The target, a PilZ domain-containing protein from Paraburkholderia: MRMRSGLDMRREVRTPLLFAPLLLNKDGRALAQVADLSSRGALLHARNGLLFRGETVSGWLQSAPIDDEDEIVLAVALDVRWISEDQERGWSRVGCEMHPLDHRSRVRLQDLIAKAAP

The starting design, a 90-residue minibinder: SSKLKYILQPLLISLLPIPGQPPPKPDIEKVAKEGVKQLIENGLAEKVEIFMKGFKKIVKKLTERGQIEVDEETVEKLLERLAEEVKKAQ

Modelled complex:
């Protein structure tokens, strides 16, 4: 228990940040782990060579499973703006801009972010 | 608080496909132990059970999609034992 009150113990704890959402393609295949997420874009971790600068990835952001809470799944389209490869670690950081979301999708995005927070 | 910048280093990257190669056969126990270690180091030991449950589900989904190759029954048994060991240790 952090410094928060005991009332925060009444329900199951939200998924910790360690369960970053996954970016799935249209076939449901995991492409990347989401390292940072906002309404304007995403920072992804992906294996070297998997994503290419300049492509648009259409698919879903999927939150980690929680016992008594449904997964949050959000349809997104991301423009890959830059890739920074780390040859020693075998993975890349991938900076993406998110296509505009309507109001309902923005609310769902905030819920997904909140569910992943510590 | 609404940030997704997280405690775990790229934990799931070892589970993701490598272009031009067959699905990886990751060491699921090693990845799970590293996740638990990072949780404890960040003062989040109370989240270990949630982590273990979620990790099992992610591994199952990736296996069903053919993106990794693991024995799901072995994974469940190993992760249950790890969760029990963590409870007894703390």
């Amino acid at each position: 228990m952090r410094m928060r009150s005991g009332l925060d113990m009444r329900r199951e704890v939200r998924t910790p940040l360690l369960f970053a959402p996954l970016l799935l393609n249209k076939d449901g295949r995991a492409l990347a782990q989401v390292a940072d997420l906002s309404s304007r874009g995403a920072l992804l971790h992906a294996r070297n060579g998997l994503l290419f600068r300049g492509e648009t990835v259409s698919g879903w952001l999927q939150s980690a499973p929680i016992d008594d809470e449904d997964e949050i799944v959000l349809a997104v389209a991301l423009d890959v703006r830059w890739i920074s490869e780390d040859q020693e670690r075998g993975w890349s950081r991938v900076g993406c801009e998110m296509h505009p979301l309507d109001h309902r999708s923005r609310v769902r995005l905030q819920d997904l972010i909140a569910k992943a927070a510590p | 608080s609404s940030k997704l910048k997280y405690i775990l280093q790229p934990l799931l990257i070892s589970l993701l496909p490598i272009p031009g190669q067959p699905p990886p056969k990751p060491d699921i126990e090693k990845v799970a132990k590293e996740g638990v270690k990072q949780l404890i180091e960040n003062g989040l030991a109370e989240k270990v059970e949630i982590f273990m449950k979620g990790f099992k589900k992610i591994v199952k989904k990736l296996t069903e999609r053919g993106q990794i190759e693991v024995d799901e029954e072995t994974v469940e048994k190993l992760l249950e034992r790890l969760a029990e060991e963590v409870k007894k240790a703390q």

The site on the target combined a nonpolar patch around L17, L18, F19 and P65 with a strand surface bearing Q33, A35, H45 and W91. Charged target residues, including D36, E71 and R89, offered polar partners. At the start, the binder laid its third helix against target F19 and P65, while its first helix met target H45, R47 and W91.

All structures were predicted and all outcomes were scored from their interfaces, so nothing was measured. Each replacement was made in the baseline, the best design up to that point.

## Trial 1: Q67L

The binder replacement Q67L scored below the starting design. In the loop after the third helix, glutamine had rested against target R29 and A30 and hydrogen-bonded to the A30 backbone. Leucine has no polar side-chain group, so loss of that bond was a plausible cause, although the variant could not be placed reliably on the target. Q67 was kept.

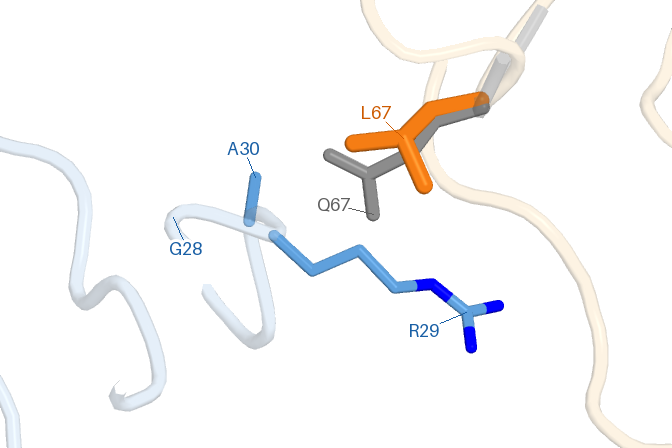
Q67L laid onto the earlier pose near target G28, R29 and A30, with the old side chain gray, the new one orange and target residues blue. Only one of the repeated predictions is pictured each time, with dashes for its possible hydrogen bonds; only those that persist from model to model count as bonds in the text.

## Trial 2: I58Y

I58Y, in the binder's third helix, was superior to the baseline by the score. Isoleucine had contacted target F19 and P65, and tyrosine kept both while reaching I66. Its broad ring probably covered this nonpolar patch more fully. The pose also shifted, and binder R65 took over from K61 in a salt bridge with target E71. I58Y entered the baseline.

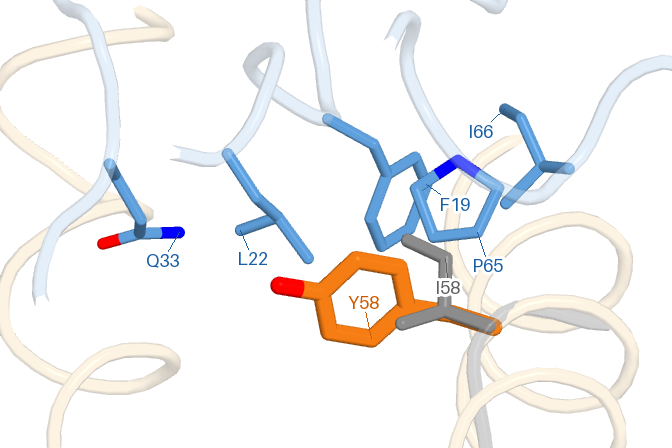
I58Y among target F19, L22, P65 and I66, with the old binder laid onto the new pose.

## Trial 3: L8V

Shortening a side chain in the binder's N-terminal loop, L8V scored above the baseline. Leucine had lain against target L18, whereas valine only grazed F19. Next door, binder Q9 gained a backbone hydrogen bond to target Q33. The benefit may therefore have come from how the loop settled around a smaller residue. L8V was carried forward with I58Y.

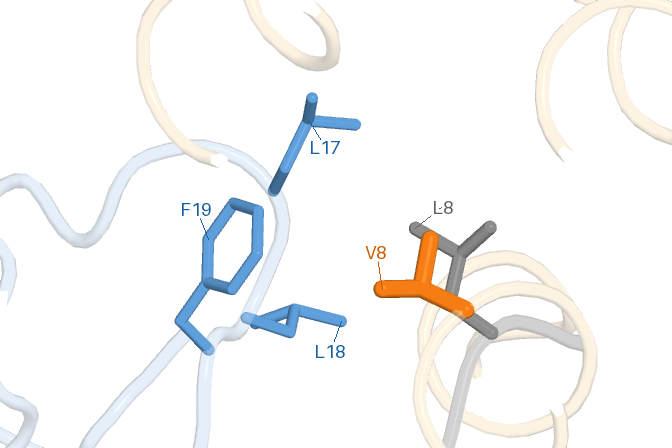
L8V beside target L17, L18 and F19.

## Trial 4: L62A

With L62A in its third helix, the binder scored far below the baseline. Leucine had made only light contact with target L22, and alanine had no lasting partner. Binder P17 and P23 also lost target R29, and binder Q67 lost a hydrogen bond to the target G28 backbone. The light contact alone hardly explained so large a drop; leucine may also have supported the binder's own structure. L62 stayed.

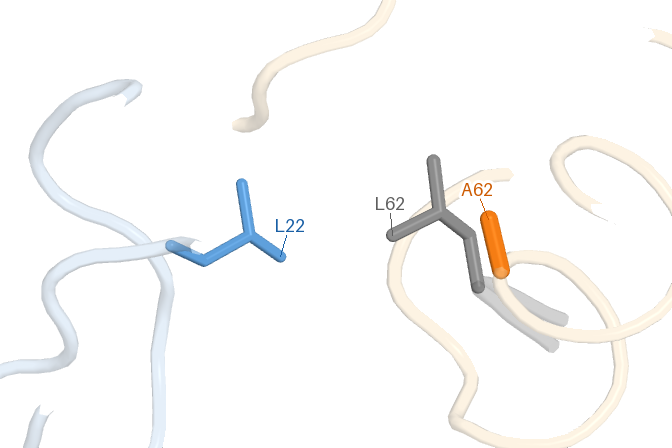
L62A next to target L22.

## Trial 5: Y58S

Y58S was far inferior by the score. The binder's tyrosine had spanned target F19, P65 and I66, but with serine no dependable arrangement of the complex emerged. A small polar side chain presumably left this greasy surface uncovered, and a hydroxyl without the ring was no substitute. The baseline retained Y58.

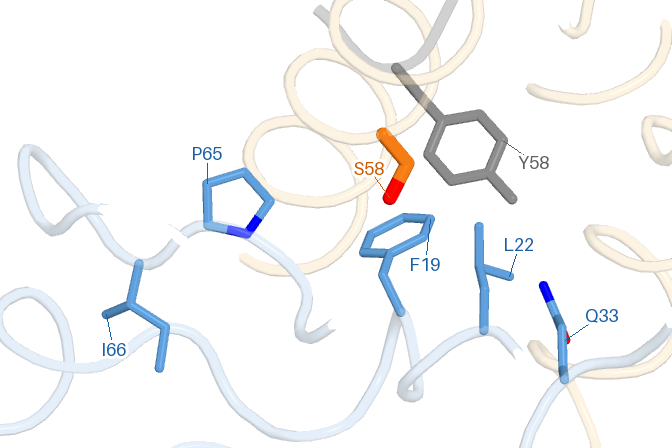
Y58S with target F19, L22, P65 and I66.

## Trial 6: K47W

The binder loop replacement K47W scored about level with the baseline. Lysine had no persistent target contact in that design, and tryptophan merely brushed target L18. As the pose moved, binder L12 traded target F19 for Q33, binder E34 paired with target R89, and binder L4 left target L18. Gains and losses appeared to cancel, and the replacement was not adopted.

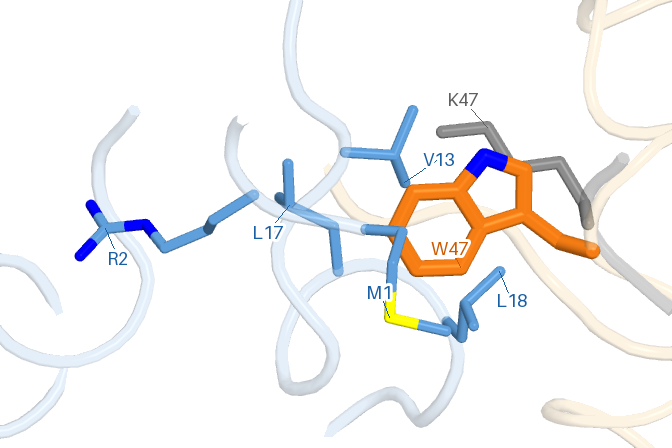
K47W near target V13, L17 and L18.

## Trial 7: P10Y

P10Y, in the binder's first helix, scored below the baseline. Proline had sat against target W91, and tyrosine touched both W91 and H45. Farther away, however, binder R65 lost its contact with target Q62 and its salt bridge to E71, while binder P17 lost target R29. Accommodating the ring, or giving up proline's rigidity, may have cost more than the added contact returned. P10 remained.

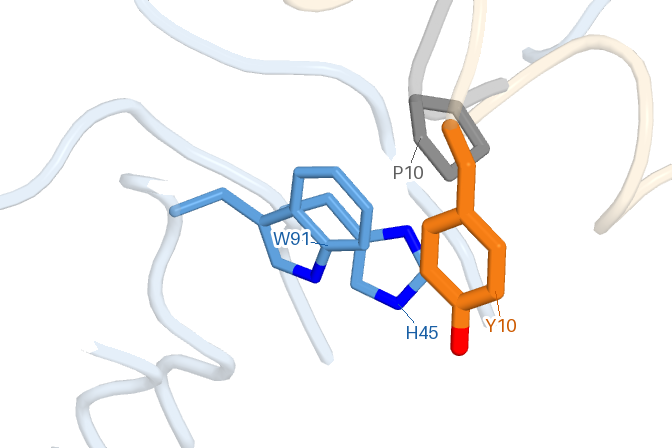
P10Y beside target H45 and W91.

## Trial 8: Y58H

By the score, Y58H was far inferior to the baseline. Histidine preserved the contacts with target F19 and P65 but did not reach I66. Binder P23 and R65 also parted from target R29 and Q62, respectively. An aromatic ring alone thus seemed insufficient, since the smaller, more polar imidazole was probably a poor match for this patch. Tyrosine was retained.

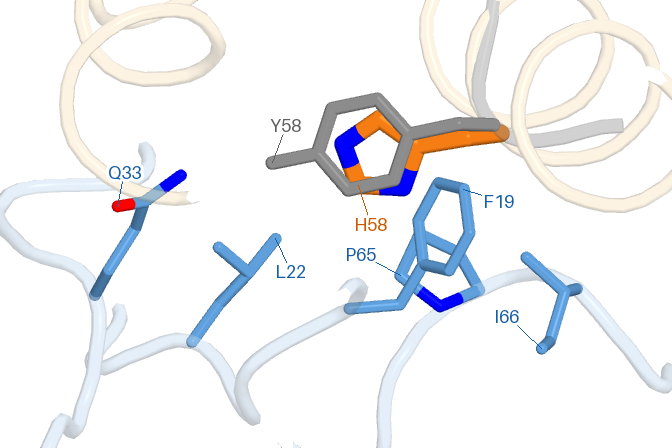
Y58H among target F19, P65 and I66.

## Trial 9: Y58M

Y58M scored far below the baseline. Of tyrosine's target partners, methionine held only F19, and in the altered pose binder R65 and Q67 lost their packing against target Q62 and A30. Hydrophobicity alone did not seem to suffice either. Taken together, the isoleucine, serine, histidine and methionine variants suggested a need for a large, rigid, mostly nonpolar ring. The baseline was unchanged.

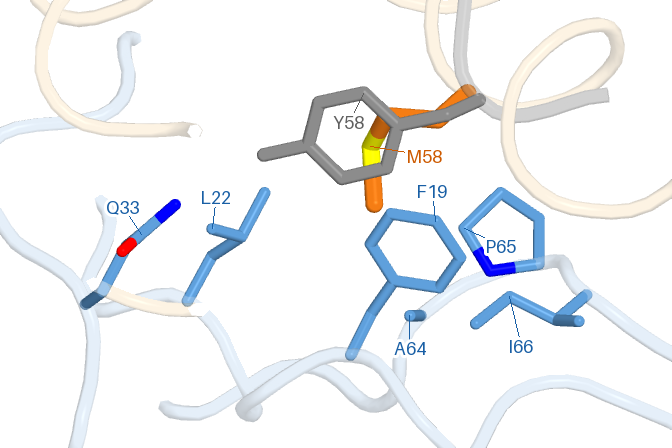
Y58M with target F19, A64, P65 and I66.

## Trial 10: I13V

In the binder's first helix, I13V was superior by the score. Isoleucine had contacted target H45 and W91; valine kept W91 and met Q33 in place of H45. The binder shifted, bringing its K3 against target D36 and S38 and joining the backbones of its L4 and target L37 by a hydrogen bond.

Some contacts were given up, including the bond from binder Q9 to target Q33. Removing one carbon apparently let the helix sit so that the N-terminal segment could engage the target strand. I13V joined I58Y and L8V in the baseline.

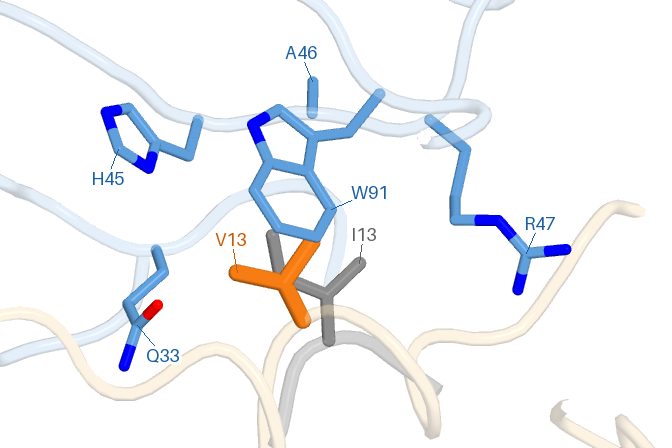
I13V near target Q33, H45 and W91.

## Trial 11: V13L

V13L scored below the new baseline. Leucine added target H45 and A46 to valine's partners, Q33 and W91, but the pose changed. Binder K3 lost target D36 and S38, and binder L4 moved from target L17 to L18. Both leucine and isoleucine were thus inferior to valine, suggesting that extra bulk here interfered with the seating of the N-terminus. V13 was kept.

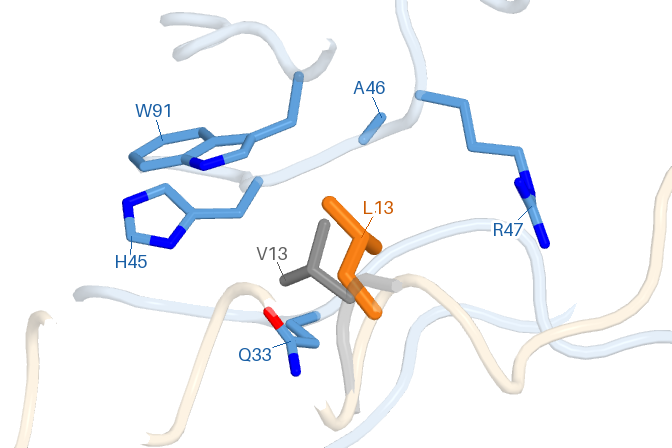
V13L among target Q33, H45, A46 and W91.

## Trial 12: I68M

The replacement I68M, in the loop after the binder's third helix, was inferior by the score. Isoleucine had just reached target A30, while methionine found no stable contact. The binder repositioned, and although new hydrogen bonds formed, its K3 left target D36 and S38 and its L4 lost the backbone bond to target L37. The branched isoleucine may have helped hold the overall pose, and it stayed.

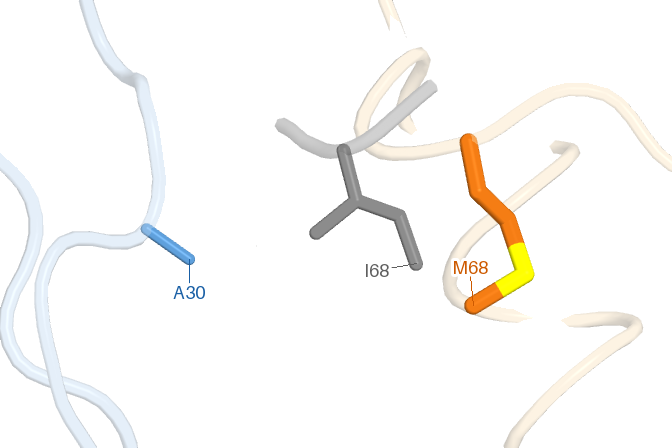
I68M next to target A30.

## Trial 13: N42W

N42W, in the binder's second helix, scored below the baseline. Neither side chain engaged the target consistently, so local contacts did not explain the result. Elsewhere, binder L4 and Y6 lost target L17 and binder I7 lost target V13, which pointed to an indirect effect on the N-terminal segment. The replacement was discarded.

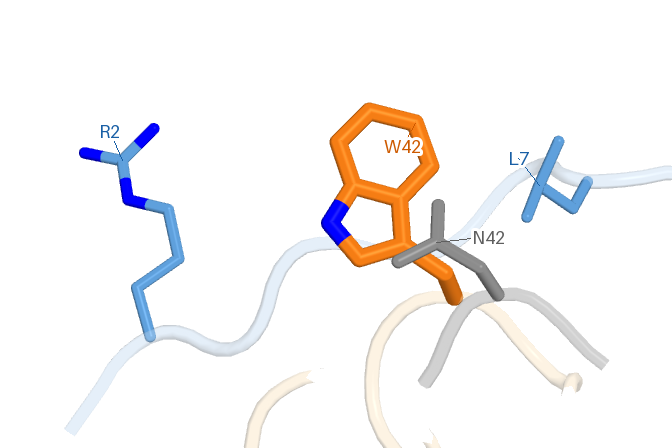
N42W with target R2 and L7.

## Trial 14: F51M

A binder carrying F51M in its third helix was inferior by the score. Phenylalanine had pressed against target F19, whereas methionine only skimmed L18 and F19. Among other losses, binder L16 gave up its backbone hydrogen bond to target R47. A flexible chain probably could not reproduce the fit between two aromatic rings, and F51 was retained.

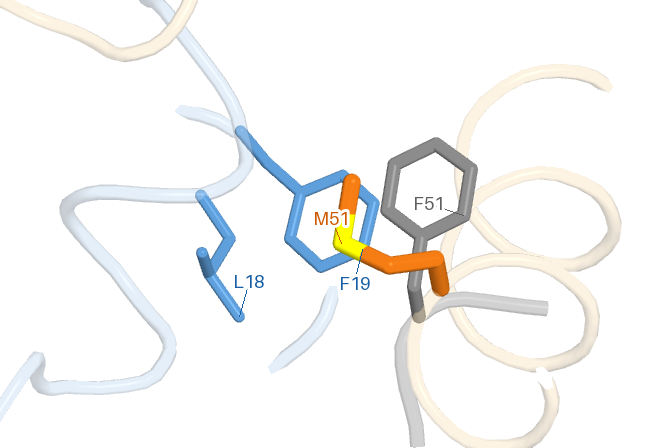
F51M beside target L18 and F19.

## Trial 15: E34D

E34D, in the binder's second helix, left the score essentially unchanged. Both glutamate and aspartate formed a salt bridge with target R89, and no other contacts changed. The long, flexible arginine could presumably meet a carboxylate at either distance. The baseline kept E34.

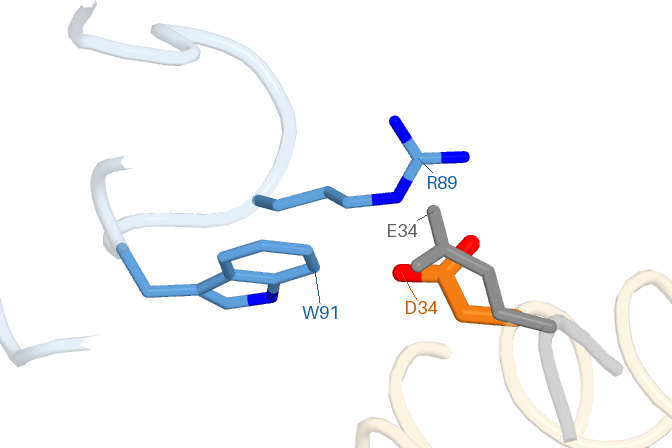
E34D near target R89 and W91.

## Trial 16: K5E

The charge reversal K5E, in the binder's N-terminal strand, scored below the baseline. Lysine had lain against target D36, but glutamate made only faint contact with A35. Binder K3 lost target S38, and binder L4 lost both target L17 and its backbone bond to L37. Repulsion between the new carboxylate and target D36 likely loosened the strand. K5 was kept.

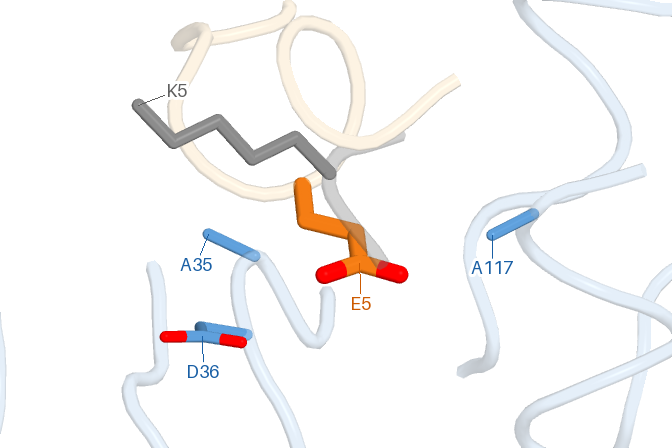
K5E with target A35, D36 and A117.

## The resulting design

The best design came from trial 10, carried L8V, I13V and I58Y, and scored far above the start, with a confidently predicted interface.

Its sequence was: SSKLKYIVQPLLVSLLPIPGQPPPKPDIEKVAKEGVKQLIENGLAEKVEIFMKGFKKYVKKLTERGQIEVDEETVEKLLERLAEEVKKAQ

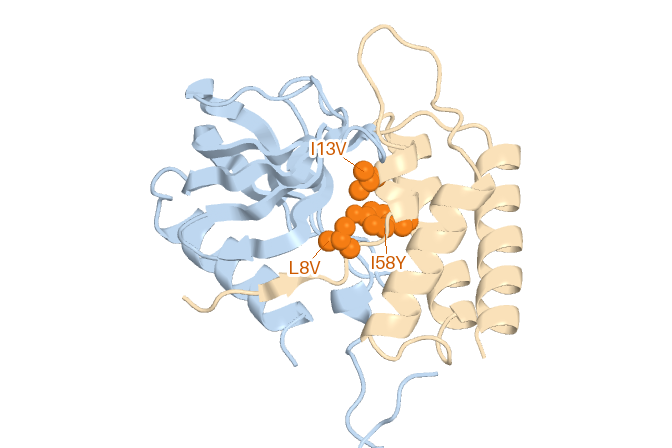
The whole final complex, with the target pale blue, the binder pale orange and side chains that differ from the start as orange spheres.

The predictions favored aromatic cover for the nonpolar patch around target F19. In the final model, binder Y58 contacted target F19, L22, A64 and P65 and hydrogen-bonded to the A20 backbone. Binder F51 and L62 added packing against target F19 and L22, and glutamine at binder position 67 supplied a hydrogen bond to target Q62. Smaller, more polar or more flexible residues at 58 were disfavored, as were methionine at 51, alanine at 62 and leucine at 67.

The predictions also favored an N-terminal binder strand paired with the target, with L4 and Y6 bonded to the backbones of target L37 and A35, and K3 and K5 beside target D36. This arrangement went with compact binder residues, namely valine at 8 and 13 and proline at 10. Either acidic residue at binder position 34 served target R89. The changes to avoid were negative charge at binder position 5, extra bulk at 10 or 13, and distant replacements such as N42W and I68M that disturbed the strand's modelled contacts.